Interviewer: The target is 2-amino-4-hydroxy-6-hydroxymethyldihydropteridine pyrophosphokinase from Ignavibacteriota: MNEEKLNTAFIGIGSNEGDKLENIKAAIHLISKLPHCRIEKVSSFYETLPFGEIVQNNFLNAVIKISTESEPHQLFTELKNIESNLGRIIRQKWGPREIDLDILLFNDLIFSDEIITLPHKGIIYRDFVLVPLVEIEPEIIHPVFNKKLCDFIPELKTKNIINKLSKPLFIEENYLGIK

The starting binder is a nanobody, numbered sequentially along its chain: QVQLQESGGGLVQAGGSLRLSCAASGRTLGLLGAGWYRQAPGKEREFVATIIIYDSTNYADSVKGRFTISRDNAKNTVYLQMNSLKPEDTAVYYCAAFSGPVYRGQLPTPSEYQYWGQGTQVTVSS

Here is the predicted structure of the unmutated complex.
Amino acid sequence: MNEEKLNTAFIGIGSNEGDKLENIKAAIHLISKLPHCRIEKVSSFYETLPFGEIVQNNFLNAVIKISTESEPHQLFTELKNIESNLGRIIRQKWGPREIDLDILLFNDLIFSDEIITLPHKGIIYRDFVLVPLVEIEPEIIHPVFNKKLCDFIPELKTKNIINKLSKPLFIEENYLGIK
Amino acid sequence: QVQLQESGGGLVQAGGSLRLSCAASGRTLGLLGAGWYRQAPGKEREFVATIIIYDSTNYADSVKGRFTISRDNAKNTVYLQMNSLKPEDTAVYYCAAFSGPVYRGQLPTPSEYQYWGQGTQVTVSS
């Protein structure tokens, strides 16, 4: 038995094209199949207005907590492969569909290079990131500001969330109900 | 492969102000943050200020309220605005930068800074 370091990461998931719910379910399923990766928590799904000024389809957003042996760059690559694979499959059957997967937090790490920035910039400015993250980890601390994420909620300047859906039961039965 | 060059040091009377600049050149991608350290003759190099991602700043107690660290990402330059200068601020000021990971609640230690400038002398006369 190696003393392998098991990392905690939070992943933001968004979709605004095609069957948004099925896109997010498919992404979560593929993340659960990554080597040495387990889904620990899944937030409610939130319907949100597009960020910005132009009219587009509404988003469906969620945040998940995972445990993984992957380091940040490896996890990034794995998530980008999932985005690409889902985009390729979906476009062939149902036309273009967007799935976005972002690493929001990785342990308490503060890190930035040309590829990733941790913590993710959007955590404290975007209700569709902050709210679901606080839902699954109410006491979590922002590593840069050393302040609970829940304390940033009153400071939000925009409101994009318009609806909250319940957690999909199949995810809880498949990932969280096992003892 | 990252080079740091300080400027703006010099002689100033107590109560005066100076603005130090630290220009980065070469490969600057992956820099997490930058800081200023100072060293007076016969003393250990000491922390002055740091700035990291999202403009999160920290200051030594001895300079809080008088010094301000800032940056201009377009110019790859970090600044230290020093106001209300005291003779005790006399030192060689070093710019430093780092790309390595840090964790919540930690200031980078001097060993975590990968790049250092040559230093600029600040002398505050009474």

Designer: All structures and mutation effects here are inferred from computed predictions, not measured.

Interviewer: The first candidate carries Y54D, S56I and R104V. The binder's Tyr54 in CDR2 hydrogen-bonds to the target's backbone at Pro119 and Lys121, Ser56 grazes target Val144, and Arg104 in CDR3 forms a salt bridge with target Asp108. Does binding survive intact?

Designer: No, predicted binding weakens sharply, and no reliable pose emerges. Losing both the aromatic ring and the salt bridge may be responsible. The starting design remains the parent.

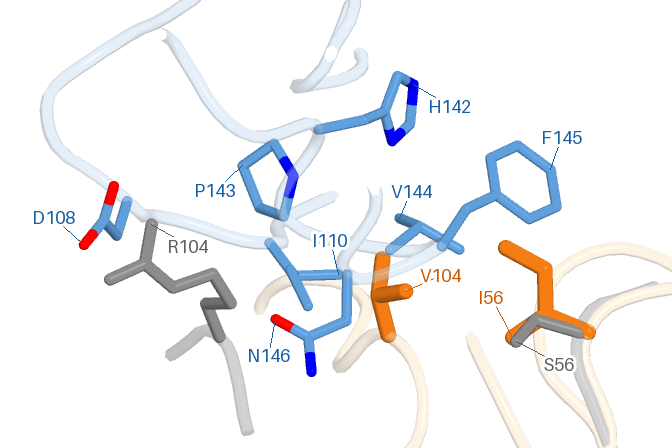
R104V and S56I laid onto the parent's pose near target Asp108 and Val144, with old side chains gray, new ones orange and target residues blue. Dashes in these pictures mark polar contacts in a single prediction; the text counts only contacts that most of the models share.

Interviewer: The binder's Gly30 in CDR1 brushes target Ser112 and Asp113, while Tyr103 in CDR3 rests on target Leu109. How do G30I and Y103L alter recognition?

Designer: Predicted recognition becomes much worse, with no dependable placement. Isoleucine may restrict a loop that needs glycine's flexibility, or leucine may replace the ring poorly.

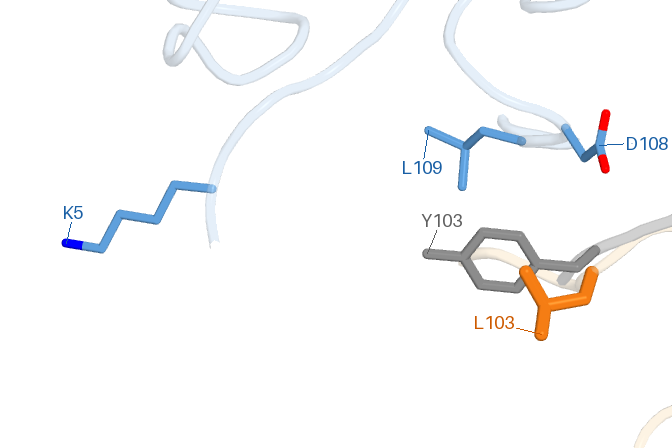
Y103L beside target Lys5, Asp108 and Leu109.

Interviewer: Binder Leu29 touches target Glu114, and binder Ile53 meets target Ile110 and Val144. After L29H, I53P and Y103F, does binding go down?

Designer: Yes, it is predicted to fall steeply, leaving the pose uncertain. Proline could distort CDR2, though the other mutations may also contribute.

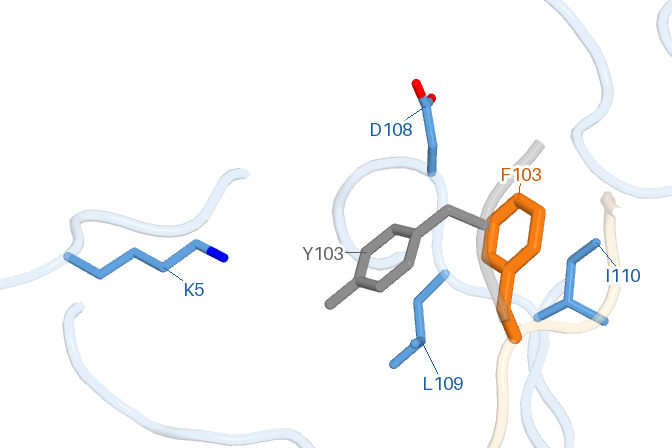
Y103F laid onto the parent's pose near target Asp108, Leu109 and Ile110.

Interviewer: L29K changes that same Glu114 contact, and P101I replaces a CDR3 proline lying against target Leu109 and Phe111. Does binding hold up?

Designer: No, it weakens in the prediction. Lysine could in principle pair with the glutamate, but without a trustworthy pose, contacts cannot explain the result.

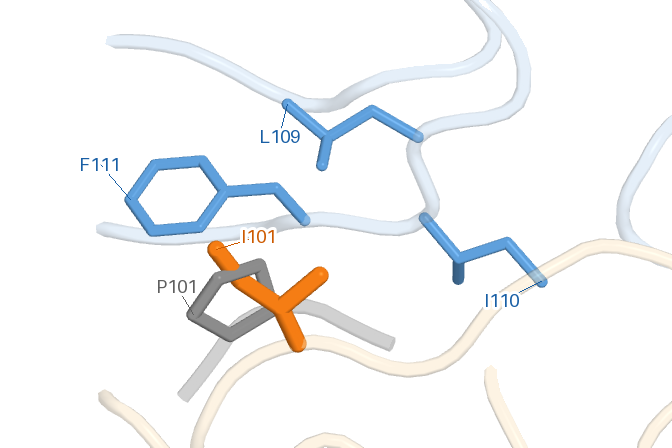
P101I beside target Leu109, Ile110 and Phe111.

Interviewer: Y54F removes the hydroxyl from the tyrosine that bonds to the target's backbone. V102L enlarges a CDR3 residue that touches target Ile110 and shares a backbone hydrogen bond with it. How does recognition change?

Designer: Predicted recognition improves greatly, and this becomes the parent. Binder Phe54 loses the hydrogen bonds but nestles among target Thr117, Pro119, Lys121, His142, Val144 and Phe145. Binder Leu102 keeps valine's contacts. Elsewhere, binder Arg27 gains a salt bridge to target Glu114 and Ile52 reaches target Val144, while Pro101 eases off target Phe111. Better hydrophobic packing is plausible, but neither mutation can take sole credit.

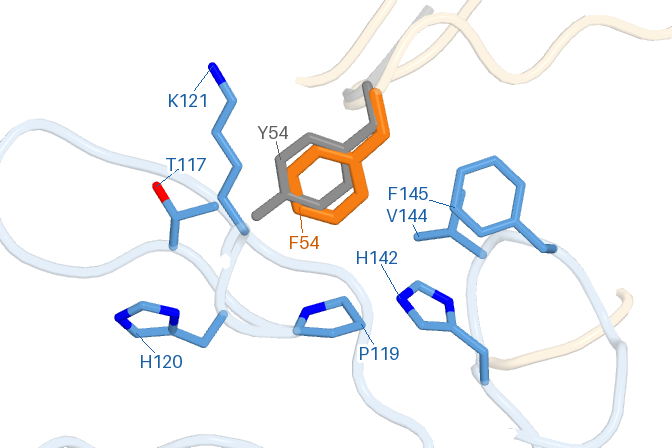
Y54F among target Thr117, Pro119, Lys121, His142, Val144 and Phe145.

Interviewer: In this parent, Leu32 in CDR1 covers target Ile110 and Phe111, Ser56 touches target Phe145, and Gly30 still skims target Asp113. Do G30D, L32H and S56R lower binding?

Designer: Yes, computed binding drops heavily, with no convincing pose. The new aspartate might repel the target's Asp113, and histidine may suit the hydrophobic patch poorly.

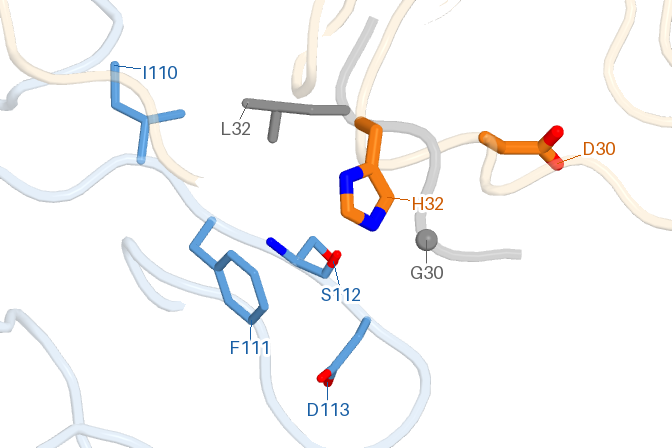
L32H and G30D near target Ile110, Phe111, Ser112 and Asp113.

Interviewer: I52V shortens the CDR2 side chain on target Val144, and L102I reshapes the one on target Ile110. Does binding come through intact?

Designer: No, it is expected to weaken. Binder Ile102 retains the backbone bond and packing, but Val52 hardly reaches target Val144, and the binder's Arg27 salt bridge disappears. Those losses may explain the decline.

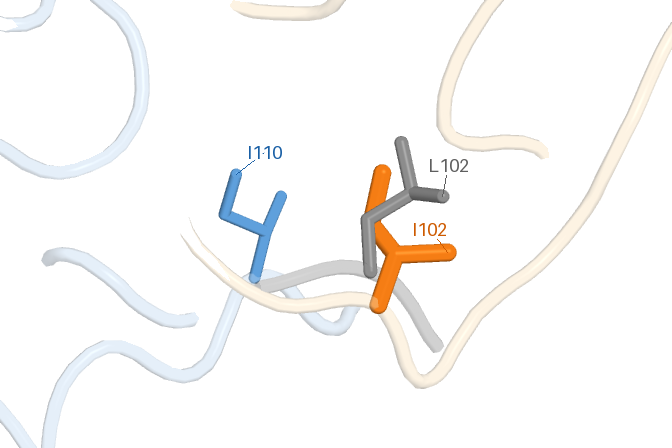
L102I against target Ile110.

Interviewer: What do L32I, S99Y and Y103D do to recognition? Binder Leu32 and Tyr103 cover the target's Leu109 to Phe111 stretch, and Ser99 in CDR3 lightly touches target Ser112.

Designer: Modelled recognition worsens greatly, and the binder cannot be placed with confidence. A charge beside the target's Leu109 could be costly, as could tyrosine's bulk at binder position 99.

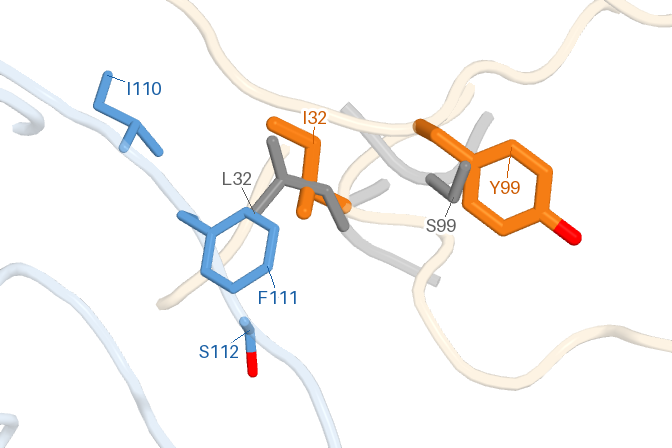
L32I and S99Y near target Ile110, Phe111 and Ser112.

Interviewer: L32H and L102I replace two leucines that both contact target Ile110. Does binding decline?

Designer: Yes, predicted binding goes down. Binder His32 leaves target Ile110 and Phe111 for Ser112, while Ile102 keeps leucine's contacts. Binder Ile52 shifts from target Val144 to Ile110, Pro101 regains target Phe111, and Arg104 adds a hydrogen bond to target Asn146. These gains apparently fail to offset the lost hydrophobic packing.

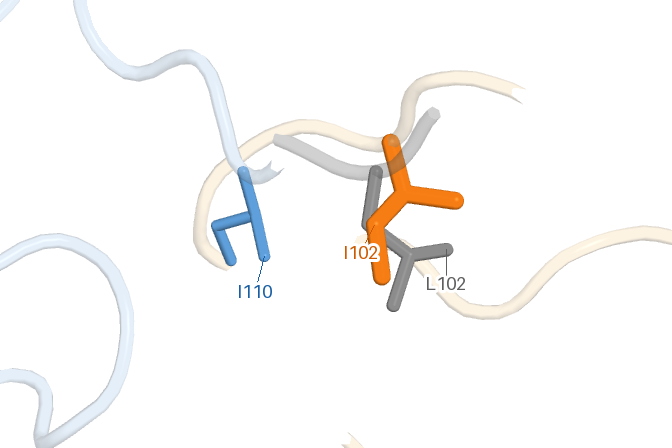
L102I next to target Ile110.

Interviewer: F54H changes the ring lying by target Pro119 and Phe145, and R104L removes the charge paired with target Asp108. Does binding survive?

Designer: No, it is predicted to be far weaker, with no settled pose. A smaller, more polar ring and a missing salt bridge are both plausible causes.

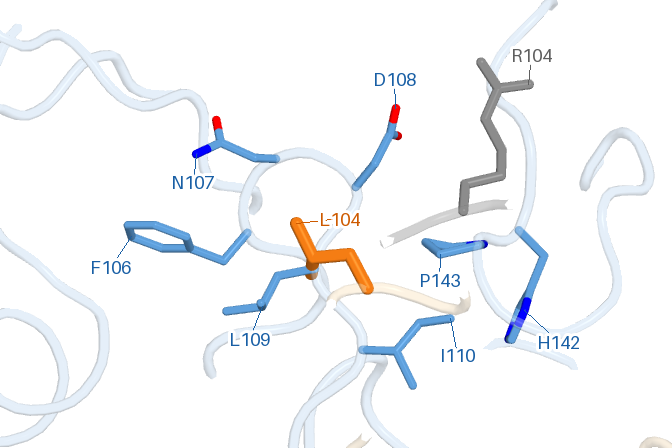
R104L laid onto the parent's pose near target Asp108, His142 and Pro143.

Interviewer: Binder Ile53 contacts target Ile110 and Val144, Phe54 lies against target Pro119 and its neighbours, and Pro101 only skims target Leu109 to Phe111. How do I53L, F54Y and P101K affect recognition?

Designer: Predicted recognition improves, making this the parent. Binder Leu53 adds target Thr117, Tyr54 recovers its bonds to the target's backbone, and Lys101 leans on target Leu109 and Phe111, probably through its hydrocarbon stem. Binder Ile52 loses target Val144. The added contacts may outweigh that loss, but this does not establish whether tyrosine beats phenylalanine.

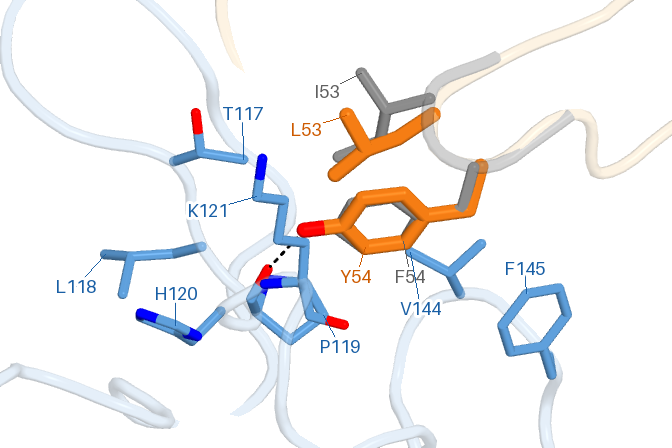
F54Y and I53L near target Thr117, Pro119, Lys121 and Val144.

Interviewer: The binder's own Pro110 and Glu112, in CDR3, make no lasting contact with the target. After P110E and E112M, does binding go down?

Designer: No, predicted binding goes up instead, and this candidate becomes the parent. Neither new residue steadily touches the target, so contacts do not explain the gain.

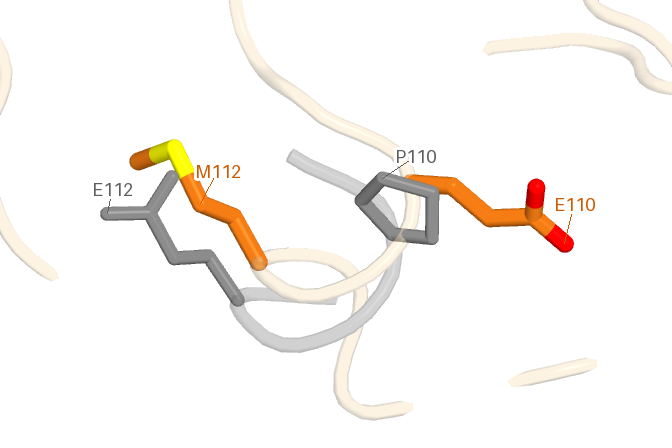
P110E and E112M, with no target residue close enough to draw.

Interviewer: L32W, Y54T and R104I replace the residues on target Phe111, Pro119 and Asp108, respectively. Does binding withstand that?

Designer: No, computed binding weakens drastically, without a credible pose. Tryptophan may crowd its patch, threonine probably cannot reach as tyrosine does, and isoleucine cannot form a salt bridge.

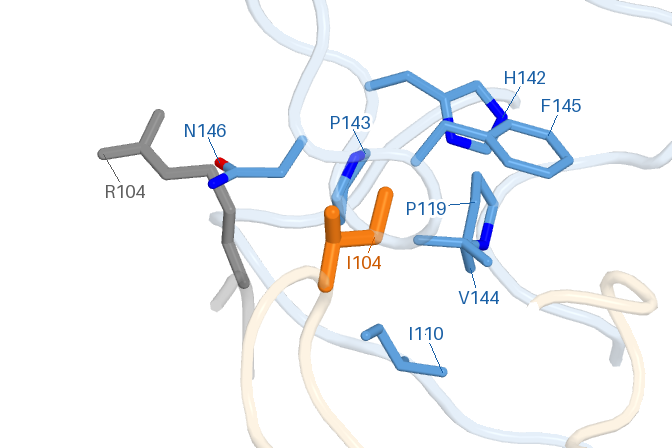
R104I laid onto the parent's pose near target His142, Pro143 and Asn146.

Interviewer: Binder Gly30 grazes target Ser112 and Asp113, Leu53 fits against target Ile110, Thr117 and Val144, and Arg104 still pairs with target Asp108. How does recognition respond to G30S, L53F and R104Y?

Designer: It is predicted to be much poorer, and the pose is unresolved. The lost charge is again a suspect, and phenylalanine may be too bulky.

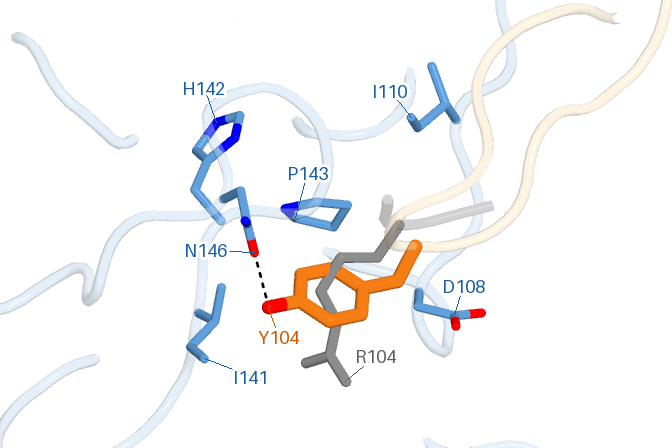
R104Y near target Asp108, Ile141, Pro143 and Asn146.

Interviewer: Binder Leu53 and Leu102 both press on target Ile110, while Ser56 brushes target Val144 and Phe145. Does binding fall with L53Y, S56E and L102Y?

Designer: Yes, modelled binding falls a long way, with no reliable arrangement. Two tyrosines may overcrowd the space around the target's Ile110, though the glutamate could matter too.

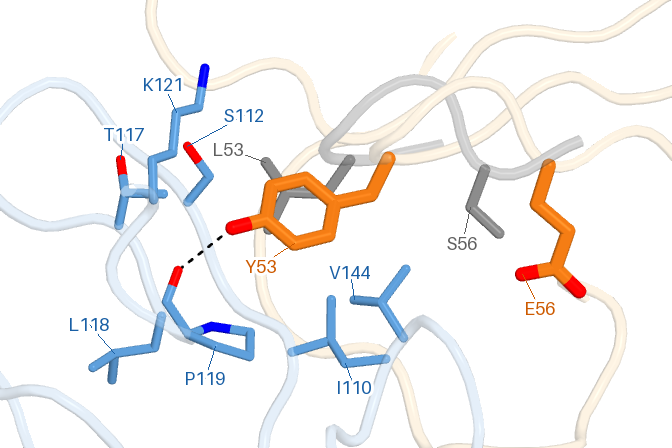
L53Y and S56E near target Ile110, Thr117, Lys121 and Val144.

Interviewer: Which candidate ranks best overall?

Designer: The one carrying I53L, P101K, V102L, P110E and E112M. Its interface is confidently modelled, and it is predicted to bind far better than the start: QVQLQESGGGLVQAGGSLRLSCAASGRTLGLLGAGWYRQAPGKEREFVATIILYDSTNYADSVKGRFTISRDNAKNTVYLQMNSLKPEDTAVYYCAAFSGKLYRGQLPTESMYQYWGQGTQVTVSS

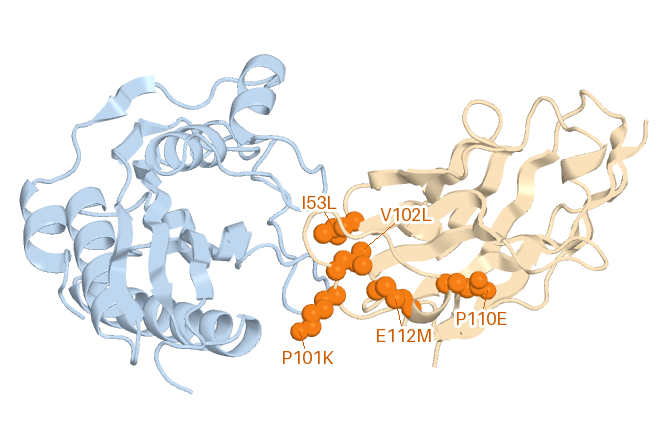
The final complex, with the target pale blue, the binder pale orange and side chains that differ from the start as orange spheres.

Interviewer: What does this target want from a binder?

Designer: The predictions favor medium-sized hydrophobic side chains around the target's loop residue Ile110, with leucine at binder positions 32, 53 and 102. Binder Lys101 and Tyr103 cover target Leu109, while the backbones of binder residues 102 and 104 hydrogen-bond to target Ile110 and Asp108. They also favor tyrosine or phenylalanine at binder position 54, against target Pro119, Lys121 and Phe145, and arginine at 104 to pair with target Asp108. The binder's Glu110 and Met112 help as a pair, for reasons unknown.

Candidates fare worse when they replace the binder's Gly30, Leu32, Tyr103 or Arg104, put smaller polar residues at 54, or put aromatic rings at 53 or 102. Those mutations always come with others, so each is a caution rather than an isolated effect.